# Side-chain replacements in a minibinder against a Colletotrichum ToxB-like protein

The target is a ToxB-like N-terminal ascomycota domain-containing protein from Colletotrichum.

Target sequence: MKITAAIYLITGYISLAAAAGCQAELLNINQAVVGTGCVQMNYYANIYDSTRRAGYTVNANSNCGLSFGNIQVIPDGYSLRQAGYC

Starting binder sequence: FSPLKDVAMLRGMLDHYVQNGRPPALEQNIRQFYDGFMDALDDVPDSPDVREARAQAREILRELDQ

Folding the sequences together gives this model.
């Protein structure tokens, strides 16, 4: 009997009392992580995708809802996933 | 690929970080962006723009660490 498990390494979370951030993962069409970034809640950050050699602006709300910033072209199939807090 | 454009974005992130009292979340974002950007530079042919972008990115990280 073979047990096959896909184990995703969730990067560690460091919670600081003064600043709360959402650890964001930028996913391509195949659901592979191509970039990561800490996005301060109710603010924005830029996440770099080394495979496309481009940065993307990402917004976070107070519940770590992530969205792409306006005025940019997002590759087909790209999405955002929260991977904890920072 | 526009490495000087991307490093200009990284410079703007550092400036914003300083202007807003050096929040830890922005510091972590700068480091993560830097790591991805430097990976991208390692995959392209050397050029004057690539060398300049690498130098500026390294200086930005030195400033961050101060």
């Amino acid at each position: 009997m073979k047990i096959t498990a896909a184990i995703y390494l969730i990067t560690g979370y460091i919670s600081l009392a003064a600043a709360a951030g959402c650890q964001a993962e930028l996913l391509n069409i195949n659901q592979a992580v191509v970039g990561t970034g800490c996005v301060q809640m109710n603010y924005y950050a830029n996440i770099y995708d080394s495979t496309r050699r481009a940065g993307y602006t990402v917004n976070a709300n107070s519940n770590c809802g992530l969205s792409f910033g306006n005025i940019q072209v997002i590759p087909d199939g790209y999405s955002l996933r929260q991977a904890g807090y920072c | 690929f526009s490495p000087l454009k991307d490093v200009a974005m990284l410079r703007g992130m550092l400036d914003h970080y300083v202007q807003n009292g050096r929040p830890p979340a922005l510091e972590q974002n700068i480091r993560q962006f830097y790591d991805g950007f430097m990976d991208a530079l390692d995959d392209v042919p050397d050029s004057p723009d690539v060398r300049e972008a690498r130098a500026q990115a390294r200086e930005i990280l030195r400033e961050l660490d101060q």

All structures and binding changes here come from a computational model that evaluates predicted interfaces; none is measured.

## Trial 1: Val44Leu

Val44Leu ranks lower than the starting design, which remains the current lead. Binder Val44 lies in a loop against target Arg53, and the longer leucine keeps that contact. Elsewhere, binder Met9 reaches target Gly55 and Tyr56, and binder Asn29 gains a hydrogen bond to the target Cys38 backbone. However, binder Ala25, Gln28 and Asn29 lose their packing against target Gln40, Cys38 and Ala45, respectively. The extra bulk may shift how helix 2 sits on the target.

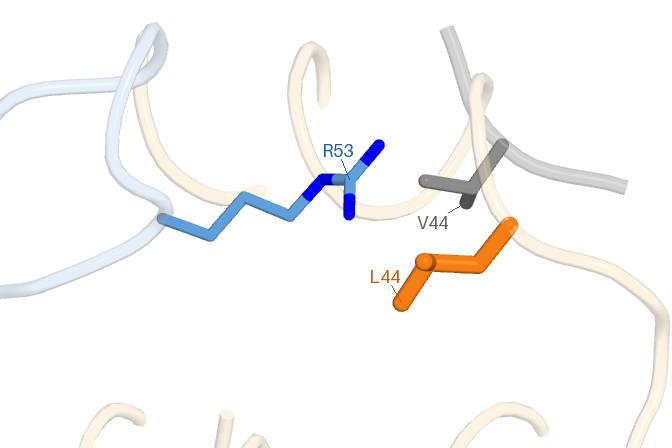
Val44Leu beside target Arg53, with the old side chain in gray, the new one in orange and the target in blue. Here and below, any dashes link polar atoms that lie close in one sampled model; the discussion ignores those that don't recur across predictions.

## Trial 2: Asp6Phe and Gln32Asn

Together, Asp6Phe and Gln32Asn are predicted to diminish binding sharply. In the current lead, Asp6 on helix 1 lies against target Tyr48 and hydrogen-bonds to it. Binder Gln32 on helix 2 rests on target Thr36 and Gly37 and hydrogen-bonds to target Gln23 and the Cys38 backbone. The variant cannot be placed reliably on the target. Phenylalanine cannot reproduce the aspartate's hydrogen bond, and asparagine may be too short to reach the glutamine's partners, so either replacement could be responsible.

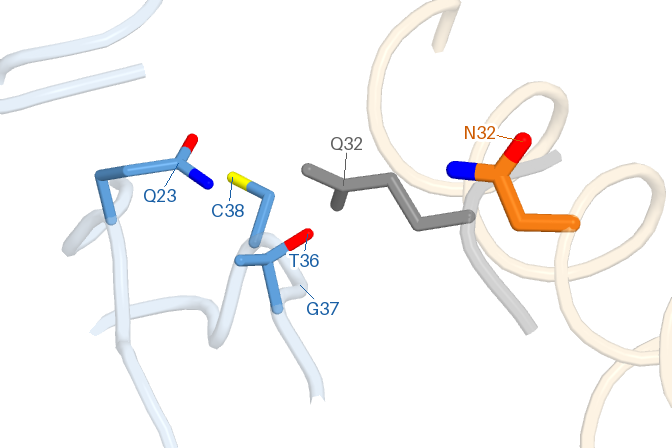
Gln32Asn with target Gln23, Thr36, Gly37 and Cys38.

## Trial 3: Met13Leu and Ala40Tyr

The variant with Met13Leu and Ala40Tyr underperforms badly in silico. Binder Met13 on helix 1 originally touches target Asn46, while binder Ala40 on helix 2 nestles among target Tyr48, Ser50 and Arg53. No dependable bound arrangement emerges afterward. A tyrosine ring plausibly overfills the space around the alanine methyl, although branched leucine could also fit less well than flexible methionine.

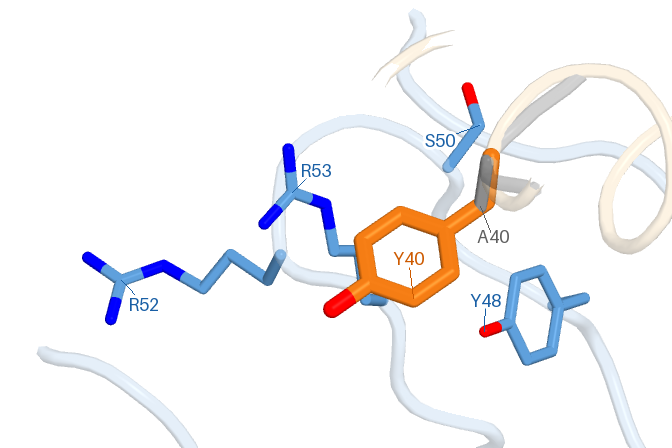
Ala40Tyr laid onto the current lead's pose, with target Tyr48, Ser50, Arg52 and Arg53.

## Trial 4: Ala25Pro

Ala25Pro ranks far higher, and this variant becomes the current lead. Binder Ala25, near the start of helix 2, contacts target Gln40. Proline keeps that contact and also reaches target Cys38. Proline often disrupts the middle of a helix but is well tolerated in the first turn, where its missing backbone NH costs little. The gain may come from the ring covering more target surface while stiffening the start of the helix.

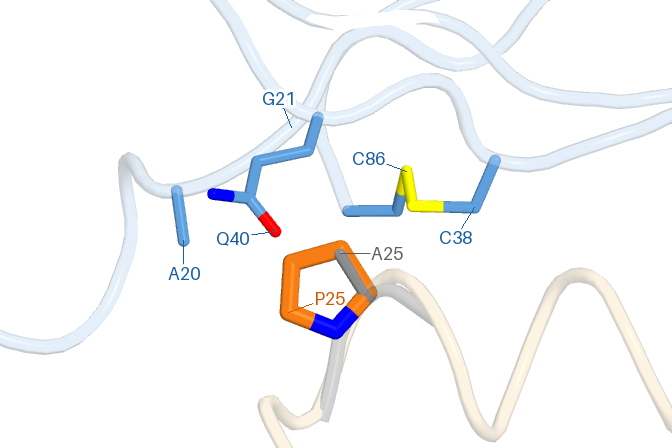
Ala25Pro with target Ala20, Gly21, Cys38, Gln40 and Cys86.

## Trial 5: His16Arg and Leu26Ala

Combining His16Arg with Leu26Ala is computed to be strongly unfavorable. In the current lead, His16 on helix 1 touches and hydrogen-bonds to target Tyr43, and binder Leu26 on helix 2 leans against target Gln40 and Tyr43. The variant's placement is too uncertain to assign new contacts. Trimming leucine to a methyl group probably removes useful nonpolar cover from target Tyr43, but this trial alone cannot separate the replacements.

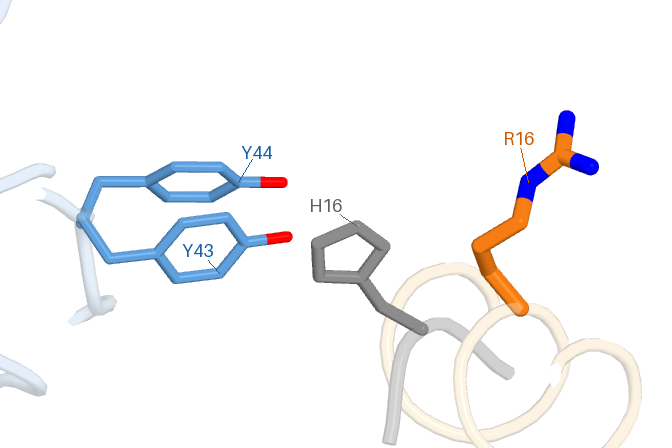
His16Arg superimposed on the current lead's pose, with target Tyr43 and Tyr44.

## Trial 6: Glu52Arg

With Glu52Arg, the design ranks far lower. Binder Glu52 sits on helix 3 and has no consistent contact with the target, yet the arginine variant lacks a credible docked position. The interface contacts do not explain this result. Reversing the charge might disturb interactions within the binder's own helical bundle.

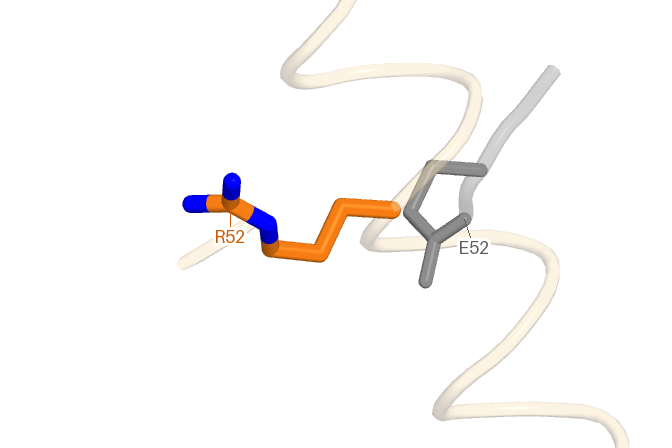
Glu52Arg, with no target residue near enough to be drawn.

## Trial 7: Pro25Gln and Ala40Asp

Pro25Gln and Ala40Asp are jointly predicted to diminish binding by a large margin. Before the change, binder Pro25 meets target Cys38 and Gln40, and binder Ala40 fits against target Tyr48, Ser50 and Arg53. Afterward, the bound geometry is unresolved. Glutamine gives up the rigid ring, while aspartate puts a charge into what looks like a snug site. Either could hurt, and the nearby positive charge of target Arg53 does not rescue the pair.

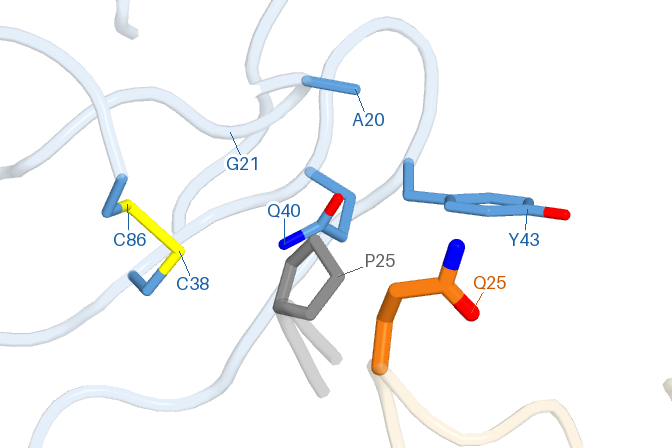
Pro25Gln with target Ala20, Gly21, Cys38, Gln40, Tyr43 and Cys86.

## Trial 8: Met13Ser and Asn29Gln

In silico, Met13Ser with Asn29Gln greatly underperforms the current lead. Both original residues engage target Asn46: binder Met13 rests against it, and binder Asn29 on helix 2 hydrogen-bonds to its backbone while touching target Ala45. The variant yields no trustworthy complex. Serine may be too short to replace the methionine contact, and glutamine's extra methylene may carry the amide out of line with the target backbone. Their separate effects are unknown.

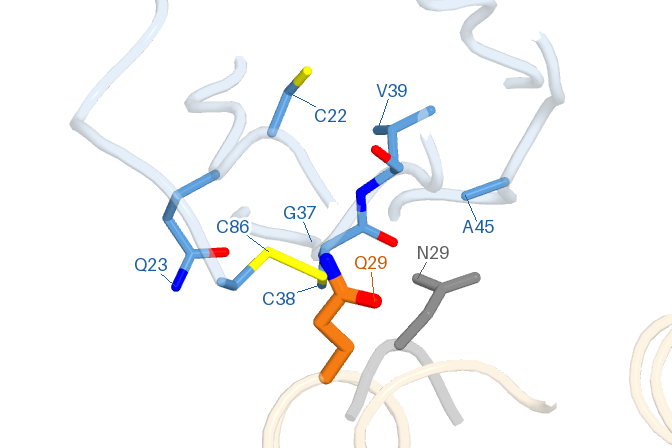
Asn29Gln laid onto the current lead's pose, with target Cys22, Gln23, Gly37, Cys38, Val39, Ala45 and Cys86.

## Trial 9: Met13Phe and Ala40Glu

Met13Phe plus Ala40Glu is computed to be highly unfavorable. The replacements affect binder Met13's contact with target Asn46 and binder Ala40's fit among target Tyr48, Ser50 and Arg53, and the new contacts cannot be established. Tyrosine, aspartate and glutamate at binder position 40 all accompany large drops, which suggests limited room. Each comes with a second replacement, however, so the preference for a small residue remains an inference.

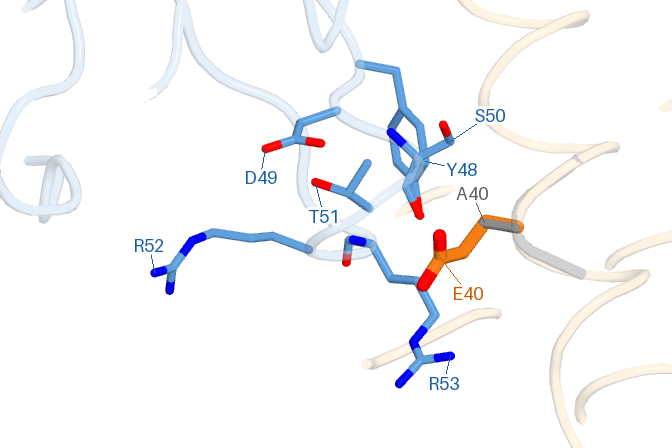
Ala40Glu overlaid on the current lead's pose, with target Tyr48, Asp49, Ser50, Thr51, Arg52 and Arg53.

## Trial 10: Ser2Asp

Ser2Asp ranks about level with the current lead and is not carried forward. Neither serine nor aspartate at this position in the binder's N-terminal loop holds a lasting contact with the target. Elsewhere, binder Met9 picks up target Tyr56 and binder His16 gains a hydrogen bond to target Gln40. Additional contacts in a model do not necessarily bring better predicted binding.

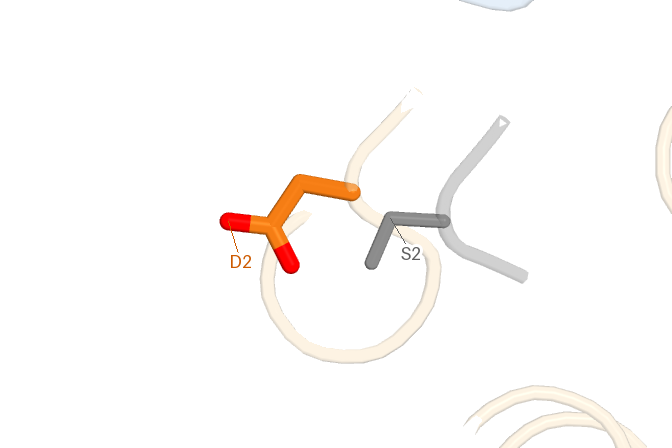
Ser2Asp, with no target residue close enough to appear.

## Trial 11: Phe37Ile

Phe37Ile is predicted to diminish binding severely. Binder Phe37 on helix 2 lies against target Tyr48, whereas the isoleucine variant finds no well-defined position on the target. Both side chains are hydrophobic, so hydrophobicity alone appears insufficient. The reach and flat face of the aromatic ring probably suit the tyrosine better than a shorter, beta-branched side chain does.

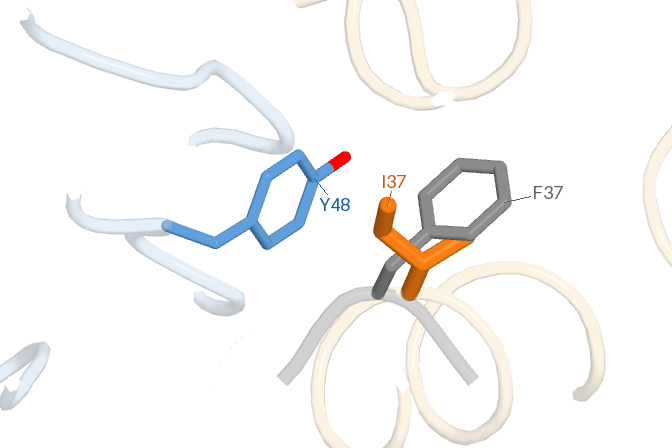
Phe37Ile laid onto the current lead's pose, next to target Tyr48.

## Trial 12: Asp39Arg

Predicted binding is essentially unchanged by Asp39Arg, and the current lead keeps its aspartate. Binder Asp39 on helix 2 only grazes target Ser50, and arginine does likewise. Tolerance of opposite charges suggests a peripheral position that contributes little to the interface.

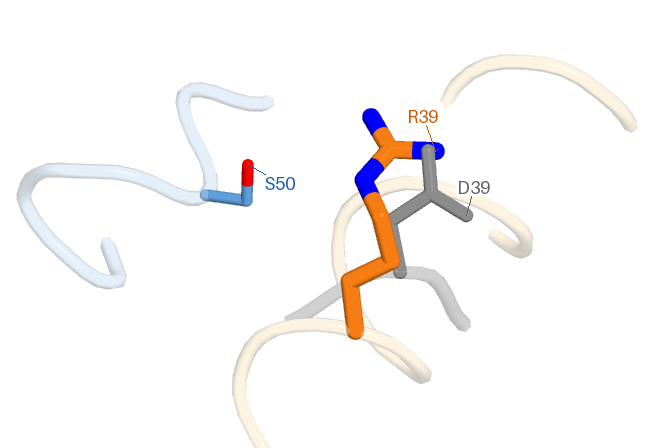
Asp39Arg beside target Ser50.

## Trial 13: Phe1Asp and Asn29Ser

The design carrying Phe1Asp and Asn29Ser ranks much lower. In the current lead, Phe1 in the N-terminal loop lies against target Arg53, and binder Asn29 touches target Ala45 and hydrogen-bonds to the target Asn46 backbone. How the variant would dock is unclear. Aspartate offers a complementary charge but removes the aromatic surface, and serine may fall short of the backbone. Both longer and shorter residues at binder position 29 accompany large drops, though neither is tested alone.

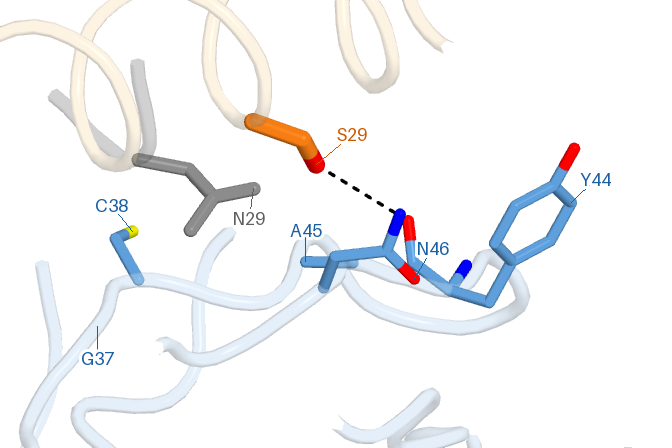
Asn29Ser with target Gly37, Cys38, Tyr44, Ala45 and Asn46.

## Trial 14: His16Arg and Leu26Met

The pairing of His16Arg and Leu26Met outperforms the current lead in silico and takes its place, with Pro25 retained. Where binder His16 touches and hydrogen-bonds to target Tyr43, the longer Arg16 makes both kinds of contact with target Tyr44. Binder Met26 stays against target Tyr43 but lacks the leucine's contact with target Gln40. Engaging both neighboring tyrosines may explain the gain, which cannot be credited to either replacement alone.

This variant differs from that of trial 5 only at binder position 26. With Arg16 present, methionine therefore ranks far higher than alanine, plausibly because it is long enough to cover target Tyr43.

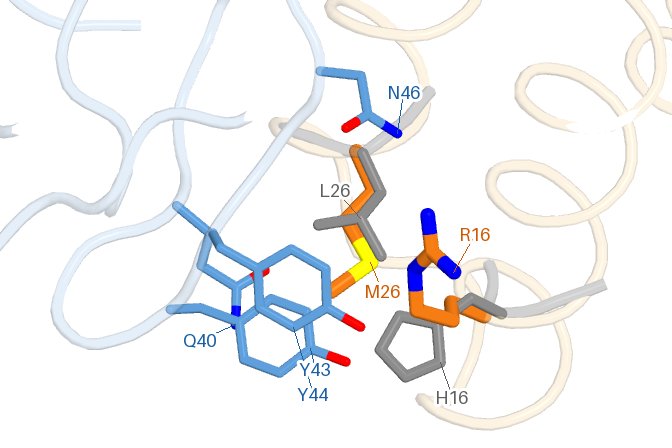
His16Arg and Leu26Met with target Gln40, Tyr43, Tyr44 and Asn46.

## Trial 15: Phe37Glu

Phe37Glu is computed to be very unfavorable relative to the current lead. Binder Glu37 forms a hydrogen bond to target Tyr48 in place of the phenylalanine's ring packing. Binder Asp6 also loses its packing against that tyrosine, and binder Pro25 loses the contacts it has with target Ala20 and Gly21 in the current lead. A new hydrogen bond from binder Asn20 to target Tyr43 and a contact between binder Phe33 and target Gly55 do not compensate. Alongside Phe37Ile, this suggests that the aromatic ring itself matters.

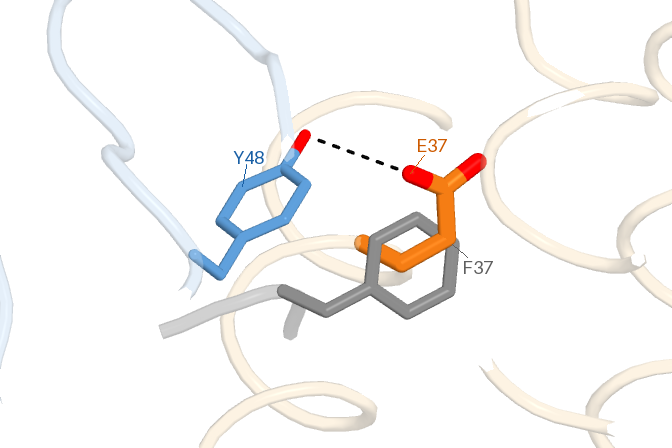
Phe37Glu beside target Tyr48.

## Trial 16: Gly36Tyr

Gly36Tyr ranks far lower and is not kept. Binder Gly36 on helix 2 only brushes target Tyr48 and Ser50, whereas tyrosine presses against both. Binder Asn20 also gains a hydrogen bond to target Tyr43. At the start of helix 2, however, binder Pro25 loses target Ala20, Gly21 and Gln40. The large ring may act as a wedge, adding local contact while lifting the proline end of the helix away.

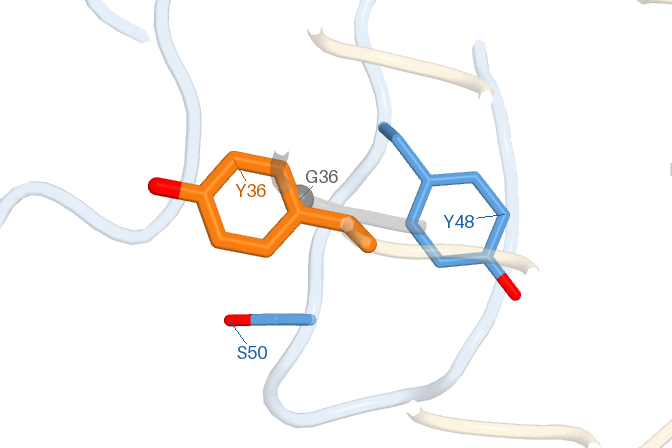
Gly36Tyr with target Tyr48 and Ser50.

## The final design

The best design overall is the trial 14 variant, which carries His16Arg, Ala25Pro and Leu26Met. It ranks far higher than the starting design, and its interface is predicted with confidence.

Final binder sequence: FSPLKDVAMLRGMLDRYVQNGRPPPMEQNIRQFYDGFMDALDDVPDSPDVREARAQAREILRELDQ

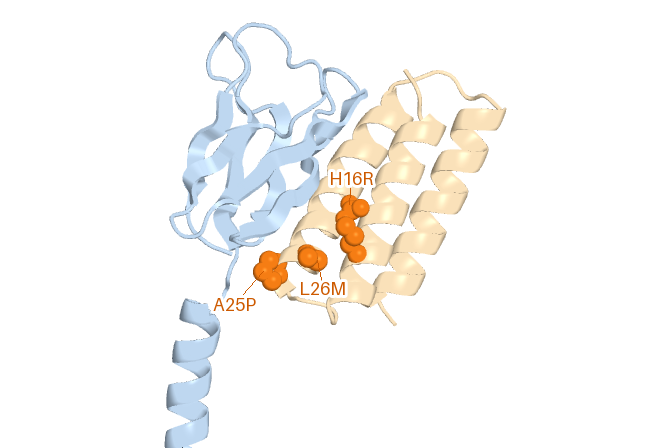
The whole final complex, with the target in pale blue, the binder in pale orange and the side chains from His16Arg, Ala25Pro and Leu26Met as orange spheres.

## What this target wants from a binder

The predictions favor a binder whose helix 2 lies closely along the target's strands, supported by helix 1. The clearest preferences, each isolated by single replacements, are proline at binder position 25, which ends up against target Ala20, Gly21 and Gln40, and phenylalanine at binder position 37 against target Tyr48. Binder Asp6, Phe33 and Ala40 also surround that tyrosine. At target Tyr43 and Tyr44, the favored combination is a long nonpolar side chain at binder position 26, here methionine, with arginine at position 16.

Other preferences rest on paired replacements and are less certain. They point to keeping the amides of binder Asn29 and Gln32, which hydrogen-bond to the target backbone at Asn46 and Cys38, along with a hydrogen-bonding Asp6 and a small residue at position 40. Binder Met13 and the untested Met9 cover target Asn46. Binder Phe1 and Val44 meet target Arg53, with valine favored over leucine in a direct comparison.

The predictions disfavor added bulk at binder positions 36 and 44, and probably 40, as well as alanine at 26, loss of the ring at 37 and arginine at the distant position 52. The charge changes tried at binder positions 2 and 39 make little difference. Across these trials, new contacts do not improve predicted binding when they cost helix 2 its fit around position 25.